# Fitting a minibinder to a tRNA methyltransferase

How do you cover a greasy patch of protein while satisfying the charges at its rim? That is the problem posed by this site on tRNA (guanine(46)-N(7))-methyltransferase from Gammaproteobacteria, where leucines, isoleucines and a tryptophan lie beside lysines and an arginine. All structures here are computed, and the effects on binding are estimates that no experiment has tested.

Target sequence: MPSSKKAYNAMLALADETGTGPIVDFGSGWGNFVIPMAKRNPQRQVIGYELSLLPWLSSTLLKKIARLKNLTLYRQNFHQVNLPATAVIVCYLYPQAMHKIKHQLLAKQPKVDFLISNNFALPSCQPEKIIRLDDFYKSPVYLYKIDKIKG

Starting minibinder, 93 residues: SNEMFEMIDEAVNGAEFLYEATMESIKEEDDKEAREEAVQGFEDFMEMMLDFLEEEIEKANDEYEDEYFELKDELKEEVEEYVEELKEYVENN

Predicted starting complex, target first:
Amino acid sequence: MPSSKKAYNAMLALADETGTGPIVDFGSGWGNFVIPMAKRNPQRQVIGYELSLLPWLSSTLLKKIARLKNLTLYRQNFHQVNLPATAVIVCYLYPQAMHKIKHQLLAKQPKVDFLISNNFALPSCQPEKIIRLDDFYKSPVYLYKIDKIKG
Amino acid sequence: SNEMFEMIDEAVNGAEFLYEATMESIKEEDDKEAREEAVQGFEDFMEMMLDFLEEEIEKANDEYEDEYFELKDELKEEVEEYVEELKEYVENN
């Protein structure tokens, strides 16, 4: 799922506002978010999950070339992984996946601090912040503070 | 420096490896739309890699800058050939 450069820049900007905890990209794809994130924040752990072979292989190649020691890329299903404490989730996923992520966050109650989502909202959750992209559709990028969605 | 030449060499070898992996994936894929998406993903990724190299060459700002850009331009030509071959395969199969 390709995102615009504007979307990636907005996601990077929001991630910079989330402190120093690990960044976890659910569906890191071709590395358009994780690689620049790791490059600009060398002291911050960045983790990407991507099941598709070609995107994962591509992003792993560029991570190696760029010598990004703080970036780790797994070819695993992100619905089945354990998240580190104080993690920040980043994603660009269709609504069905957003429903599943919400359910997992509520059921497992992990110590995740924030979630950033491109274009698709967590269902029935109030975002902490919304960036509207300067594009034709004014596409949203959402920031959620996870302790607030628990109620 | 040796680090910049090594980085470019790794990109050249990596591009060829990724091209071969992409072609193999396309040959095993029956859905034309999925094949076209793989080609587009390869092309977009290679553009990102070339942009990354350009930034690093400018950042290095050393006496071999012209040689670095020449090697990057050679890689760009190779990538263009890879993309052409991938697109031709998808159109003909």
């Amino acid at each position: 799922m390709p995102s615009s450069k504007k979307a990636y820049n907005a996601m990077l900007a929001l991630a910079d506002e989330t402190g120093t905890g690990p960044i976890v990209d659910f569906g890191s794809g071709w590395g358009n978010f994780v690689i620049p994130m790791a490059k600009r924040n060398p002291q911050r752990q960045v983790i990407g999950y991507e099941l598709s072979l070609l995107p994962w292989l591509s992003s792993t190649l560029l991570k190696k070339i760029a010598r990004l020691k703080n970036l780790t890329l797994y070819r695993q299903n992100f619905h089945q992984v354990n998240l580190p404490a104080t993690a920040v989730i980043v994603c660009y996923l269709y609504p069905q996946a957003m429903h599943k992520i919400k359910h997992q966050l509520l059921a497992k109650q992990p110590k995740v601090d924030f979630l950033i989502s491109n274009n698709f909202a967590l269902p029935s959750c109030q975002p902490e912040k919304i960036i509207r992209l300067d594009d034709f559709y004014k596409s949203p990028v959402y920031l959620y503070k996870i302790d607030k969605i628990k109620g | 420096s040796n680090e910049m030449f090594e980085m470019i060499d790794e990109a050249v070898n990596g591009a060829e490896f990724l091209y071969e992996a992409t072609m193999e994936s396309i040959k095993e894929e029956d859905d034309k739309e999925a094949r076209e998406e793989a080609v587009q993903g390869f092309e977009d990724f290679m553009e990102m890699m070339l942009d990354f190299l350009e930034e690093e060459i400018e950042k290095a700002n050393d006496e071999y800058e012209d040689e670095y850009f020449e090697l990057k331009d050679e890689l760009k030509e190779e990538v263009e050939e890879y993309v052409e071959e991938l697109k031709e395969y998808v159109e003909n199969n």

In the starting model, binder helices 1 and 2 cover the patch with F17, L18, F45, M48 and F52, while glutamates pair with target K39 and R67. Each trial edits the baseline, meaning the best binder so far, and is compared with it.

## Trial 1: T22M

Binder T22, in helix 1, grazes target L54. What does a longer methionine do here?

Result: The edit is predicted to be advantageous and joins the baseline. M22 brushes target W30 and L54, while binder L18 gains target L61 and binder M48 gains target G31 and I35. The benefit may come from snugger packing overall.

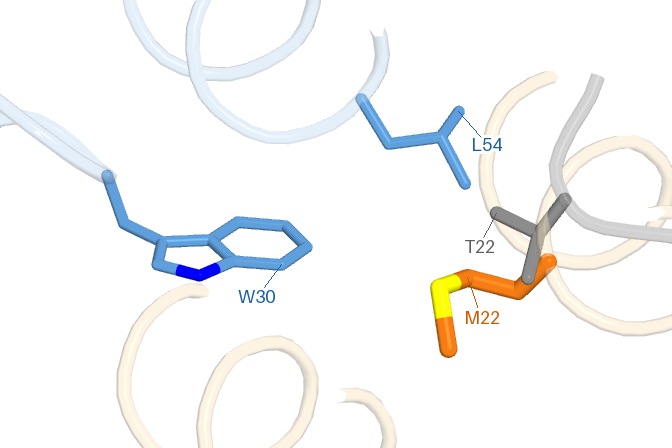
T22M beside target W30 and L54, with the old side chain gray, the new one orange and target residues blue. Each close-up shows one of several predicted models, with close polar atoms joined by dashes; the description keeps to bonds found in a majority of the models.

## Trial 2: F42V and M49W

In helix 2, F42 rests on target W30 and M49 on target L62. What if the first shrinks and the second grows?

Result: The prediction is severely damaging, with no reliable binding arrangement. Lost aromatic packing or crowding by tryptophan could be responsible.

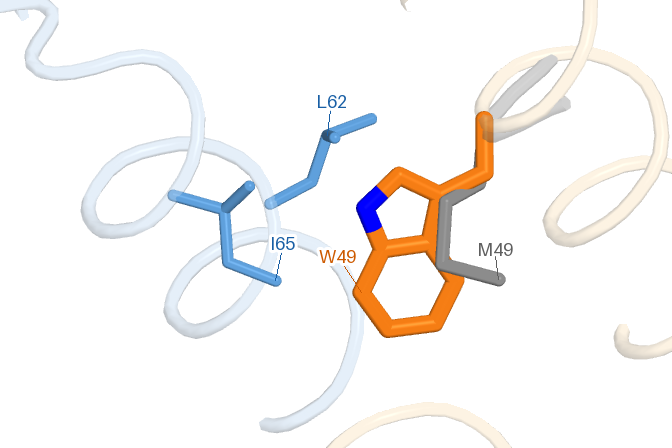
M49W near target L62 and I65.

## Trial 3: D44N and E84K

D44 in helix 2 skims target N32, while E84 in helix 3 has no lasting target contact. How does replacing both acids play out?

Result: Predicted to be advantageous, both edits are kept. N44 lightly touches target P2 and N32, and binder M48 loses target I35. These contacts do not explain the gain.

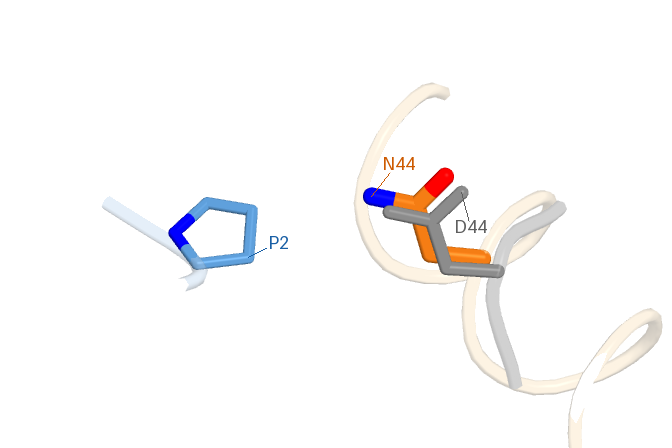
D44N with target P2.

## Trial 4: S25F and F52Y

S25 in helix 1 just reaches target L54, and F52 in helix 2 sits against target K39 and A66. What follows from adding a ring to one and a hydroxyl to the other?

Result: The pair is predicted to be highly damaging. The binder cannot be placed reliably, so contacts cannot assign the blame.

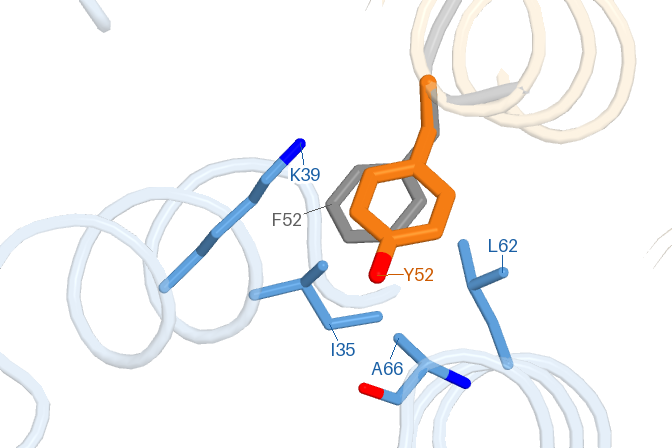
F52Y overlaid on the baseline pose, with target I35, K39, L62 and A66.

## Trial 5: Y64D and E91K

Neither the binder's loop residue Y64 nor E91 in helix 3 steadily touches the target. Does changing them matter?

Result: The edits are predicted to be advantageous and carry forward. Both positions stay off the interface, but binder M22 and M48 settle against target W30 and I35, respectively, and binder E47 forms a salt bridge with target K5. The effect is presumably indirect.

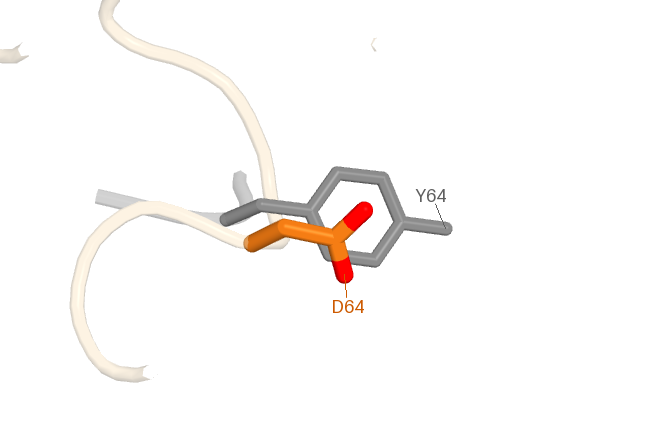
Y64D, with no target residue close enough to draw.

## Trial 6: A21V and F52Y

A21 in helix 1 brushes target L54, and F52 meets target K39 and A66. How do slightly larger replacements fare?

Result: They are predicted to be very damaging, leaving no dependable pose. Valine's branching suits helices less than alanine does, but the tyrosine could equally be the cause.

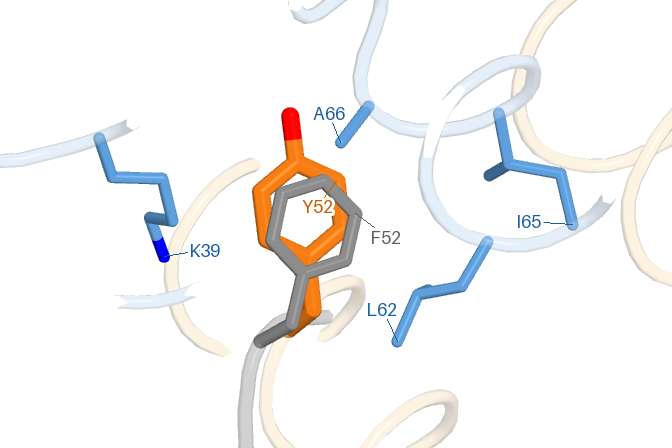
F52Y among target K39, L62, I65 and A66.

## Trial 7: E10G and E56Y

E10 in helix 1 touches target I65 and pairs with target R67, while E56 in helix 2 pairs with target K39. What happens without these glutamates?

Result: A strongly damaging effect is predicted, and the binder's placement becomes uncertain. Removing acidic partners for the positive rim is a plausible reason, and glycine may also loosen the helix.

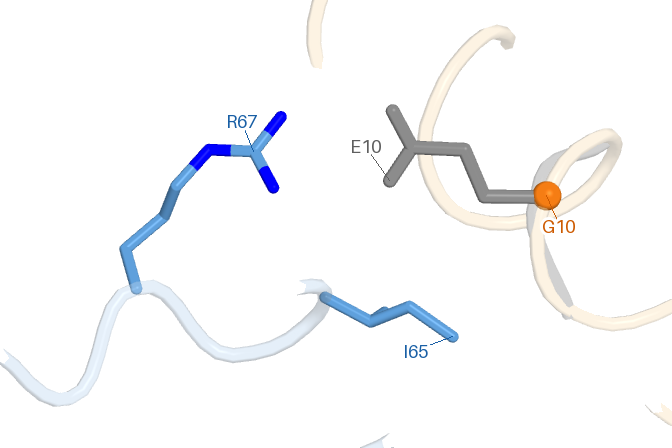
E10G overlaid on the baseline pose, with target I65 and R67.

## Trial 8: E10W, M49V and F52W

Binder E10 contacts target I65 and R67, M49 meets target L62, and F52 meets target K39 and A66. What do two tryptophans and a valine do?

Result: The trio is predicted to be severely damaging, and no trustworthy complex emerges. Tryptophan cannot replace a salt bridge, and its bulk may crowd the interface.

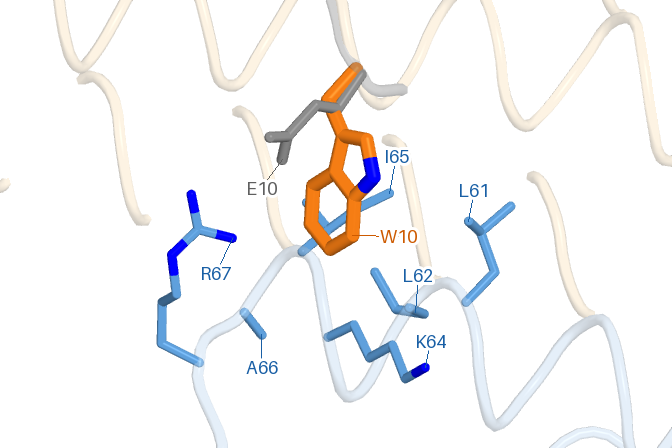
E10W overlaid on the baseline pose, with target L61, L62, K64, I65, A66 and R67.

## Trial 9: F52Y

Binder F52 lies against target K39 and A66. What does tyrosine do on its own?

Result: On this baseline, it is predicted to be highly damaging. Y52 keeps both partners, but binder E10 loses target I65, E47 loses target K5, and E37 loses a hydrogen bond to the backbone of target M1. Accommodating the hydroxyl may disturb distant contacts.

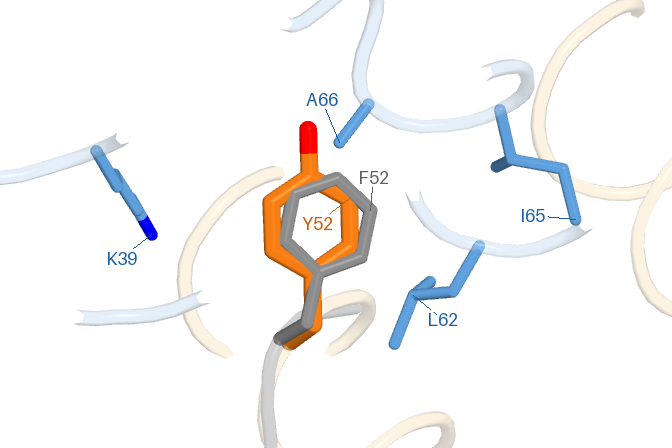
F52Y beside target K39, L62, I65 and A66.

## Trial 10: E16K, E24K and S25F

Along helix 1, E16 and E24 make no stable target contact, and S25 grazes target L54. What comes of two lysines and a phenylalanine?

Result: This combination is predicted to be advantageous and becomes the baseline. F25 packs against target L54, while binder M22 loses its packing with target W30 and L54. A ring plausibly covers leucine better than serine does, though the charge reversals may contribute.

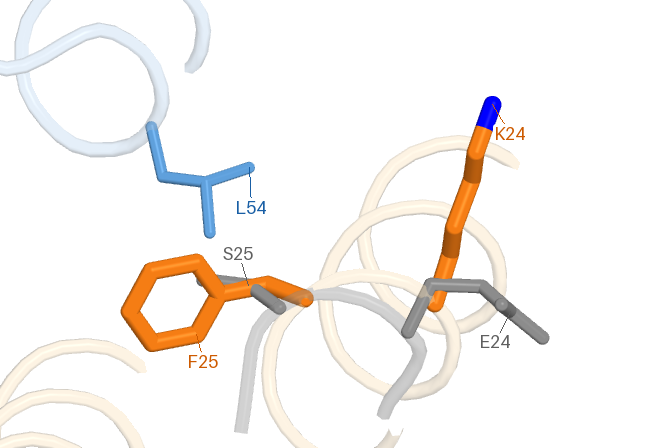
S25F and E24K with target L54.

## Trial 11: A38P and F52Y

In helix 2, A38 skims target W30, and F52 now contacts target K39, L62 and A66. How do proline and tyrosine compare?

Result: The prediction is damaging. P38 still skims target W30, Y52 loses target L62, and binder M22 regains target L54. The lost packing or proline's strain on the helix may be the cost.

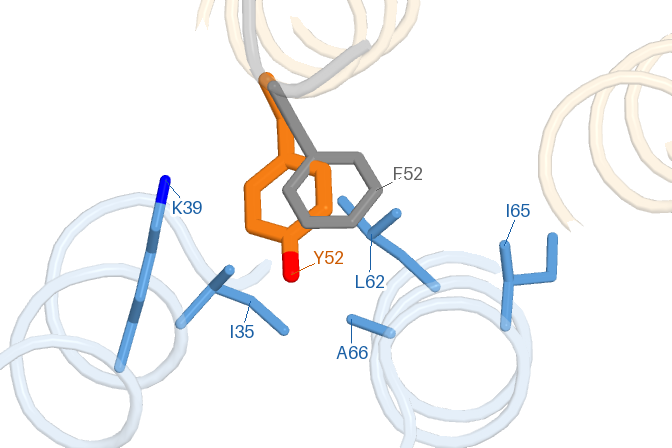
F52Y with target I35, K39, L62, I65 and A66.

## Trial 12: M48R, F52Y and K72L

M48 in helix 2 covers target G31, N32 and L62, F52 covers target K39, L62 and A66, and K72 in helix 3 has no steady target partner. What if all three change?

Result: Together they are predicted to be very damaging. R48 hydrogen-bonds to target N32 and the backbone of target W30, but the binder shifts. Its E10 trades target R67 for K64, and its F25 leaves target L54. Arginine's charge may fit this largely nonpolar spot poorly.

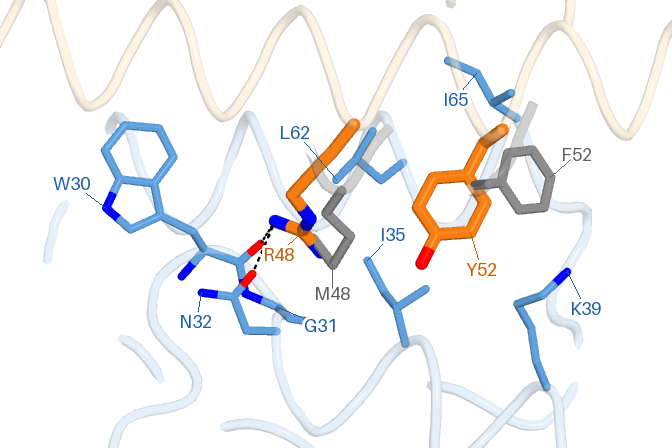
M48R and F52Y with target W30, G31, N32, I35, K39, L62 and I65.

## Trial 13: M7I, F17I and F52A

In helix 1, M7 brushes target I65 and F17 rests on target L57, while F52 in helix 2 meets target K39, L62 and A66. How do aliphatic replacements fare?

Result: They are predicted to be severely damaging, with no credible pose. Removing two aromatic rings probably leaves gaps in the packing.

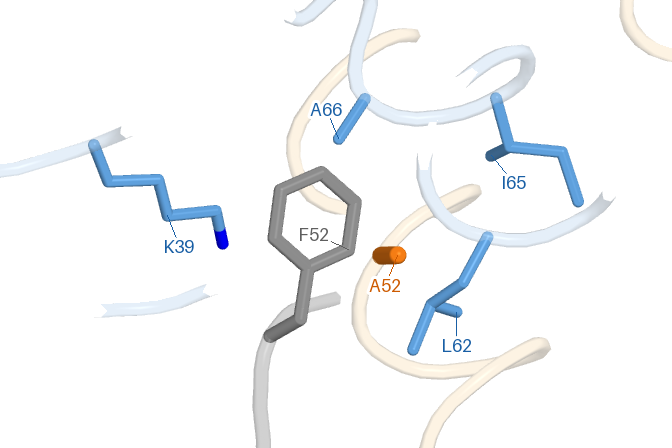
F52A facing target K39, L62, I65 and A66.

## Trial 14: M46N and F52Y

M46 in helix 2 has no lasting target contact, while F52 touches target K39, L62 and A66. What does this pairing do?

Result: It is predicted to be advantageous, and both edits stay. Y52 packs against target K39, I65 and A66 and hydrogen-bonds to that alanine's backbone. Binder A11 gains target I65 and M22 regains target W30 and L54, although binder F42 and F45 lose that tryptophan and E10 loses target I65. N46 stays off the interface. Since every earlier F52Y variant fares worse than its baseline, N46 may help the helices settle so that the hydroxyl finds a partner.

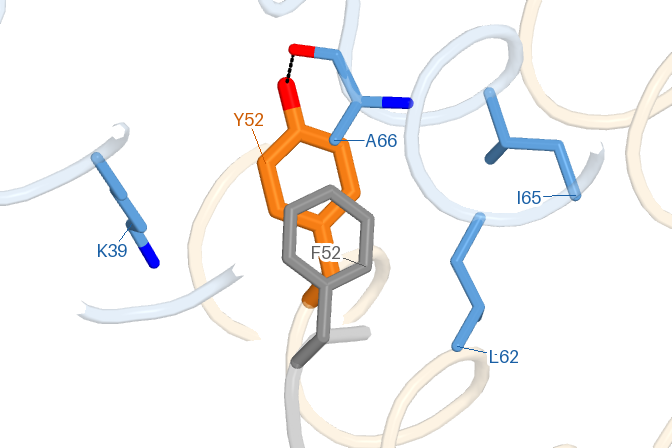
F52Y alongside target K39, L62, I65 and A66.

## Trial 15: M7S, G41Y and N44D

Binder M7 grazes target I65 and R67. In helix 2, G41 skims target W30 and S58, and N44 hydrogen-bonds to target N32. What does replacing them do?

Result: The set is predicted to be strongly damaging, leaving the pose unresolved. Tyrosine may not fit in glycine's space, and aspartate could upset the hydrogen bond.

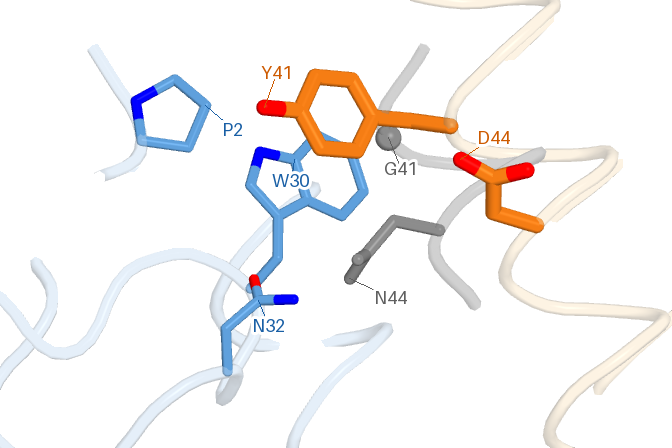
G41Y and N44D near target P2, W30 and N32.

## Trial 16: L18N and Y52L

L18 in helix 1 nestles against target L57, S58 and L61, while Y52 engages target K39, I65 and A66. How do asparagine and leucine serve instead?

Result: A highly damaging effect is predicted. N18 touches target L54 and hydrogen-bonds to target S58. L52 contacts target K39, L62 and A66 without the backbone bond, and binder N44 loses its bond to target N32. The new polar contact probably cannot repay these losses and L18's nonpolar packing.

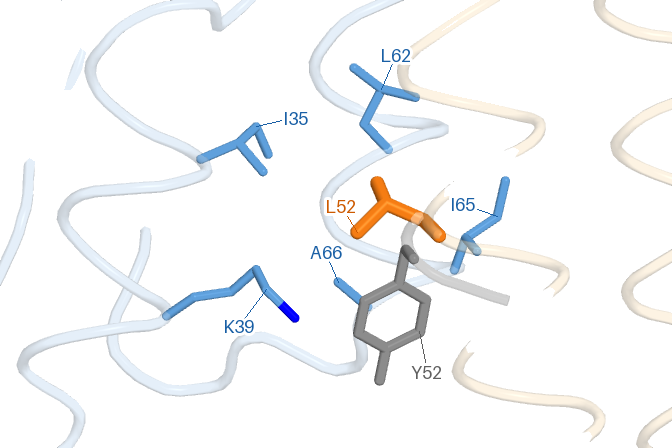
Y52L with target I35, K39, L62, I65 and A66.

## The final design

The best design comes from trial 14 and carries E16K, T22M, E24K, S25F, D44N, M46N, F52Y, Y64D, E84K and E91K. Together, these edits are predicted to be highly advantageous relative to the start.

Final sequence: SNEMFEMIDEAVNGAKFLYEAMMKFIKEEDDKEAREEAVQGFENFNEMMLDYLEEEIEKANDEDEDEYFELKDELKEEVEEYVKELKEYVKNN

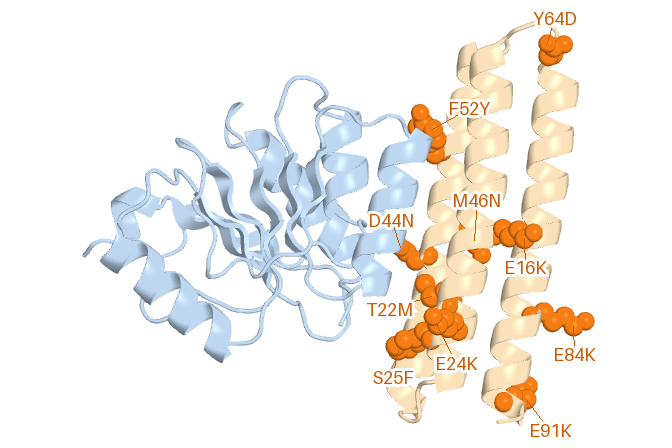
The final complex, with the target pale blue, the binder pale orange and changed side chains as orange spheres.

## What this target wants

The predictions favor a nonpolar center. In binder helix 1, A11 meets target I65, while F17, L18, M22 and F25 cover target W30, L54, L57 and L61. In helix 2, F45 and M48 gather around target L62.

At the rim, they favor matched polar groups: acidic E10 and E55 for target R67 and K39, and the N44 amide for target N32. Binder position 52 appears to need a single aromatic ring, with tyrosine favored only alongside M46N.

The models argue against stripping the rim acids, shrinking interface aromatics, making binder positions 18 or 48 polar, or adding bulk at 41 or 49. These warnings come from combined edits, so each individual cost remains an inference.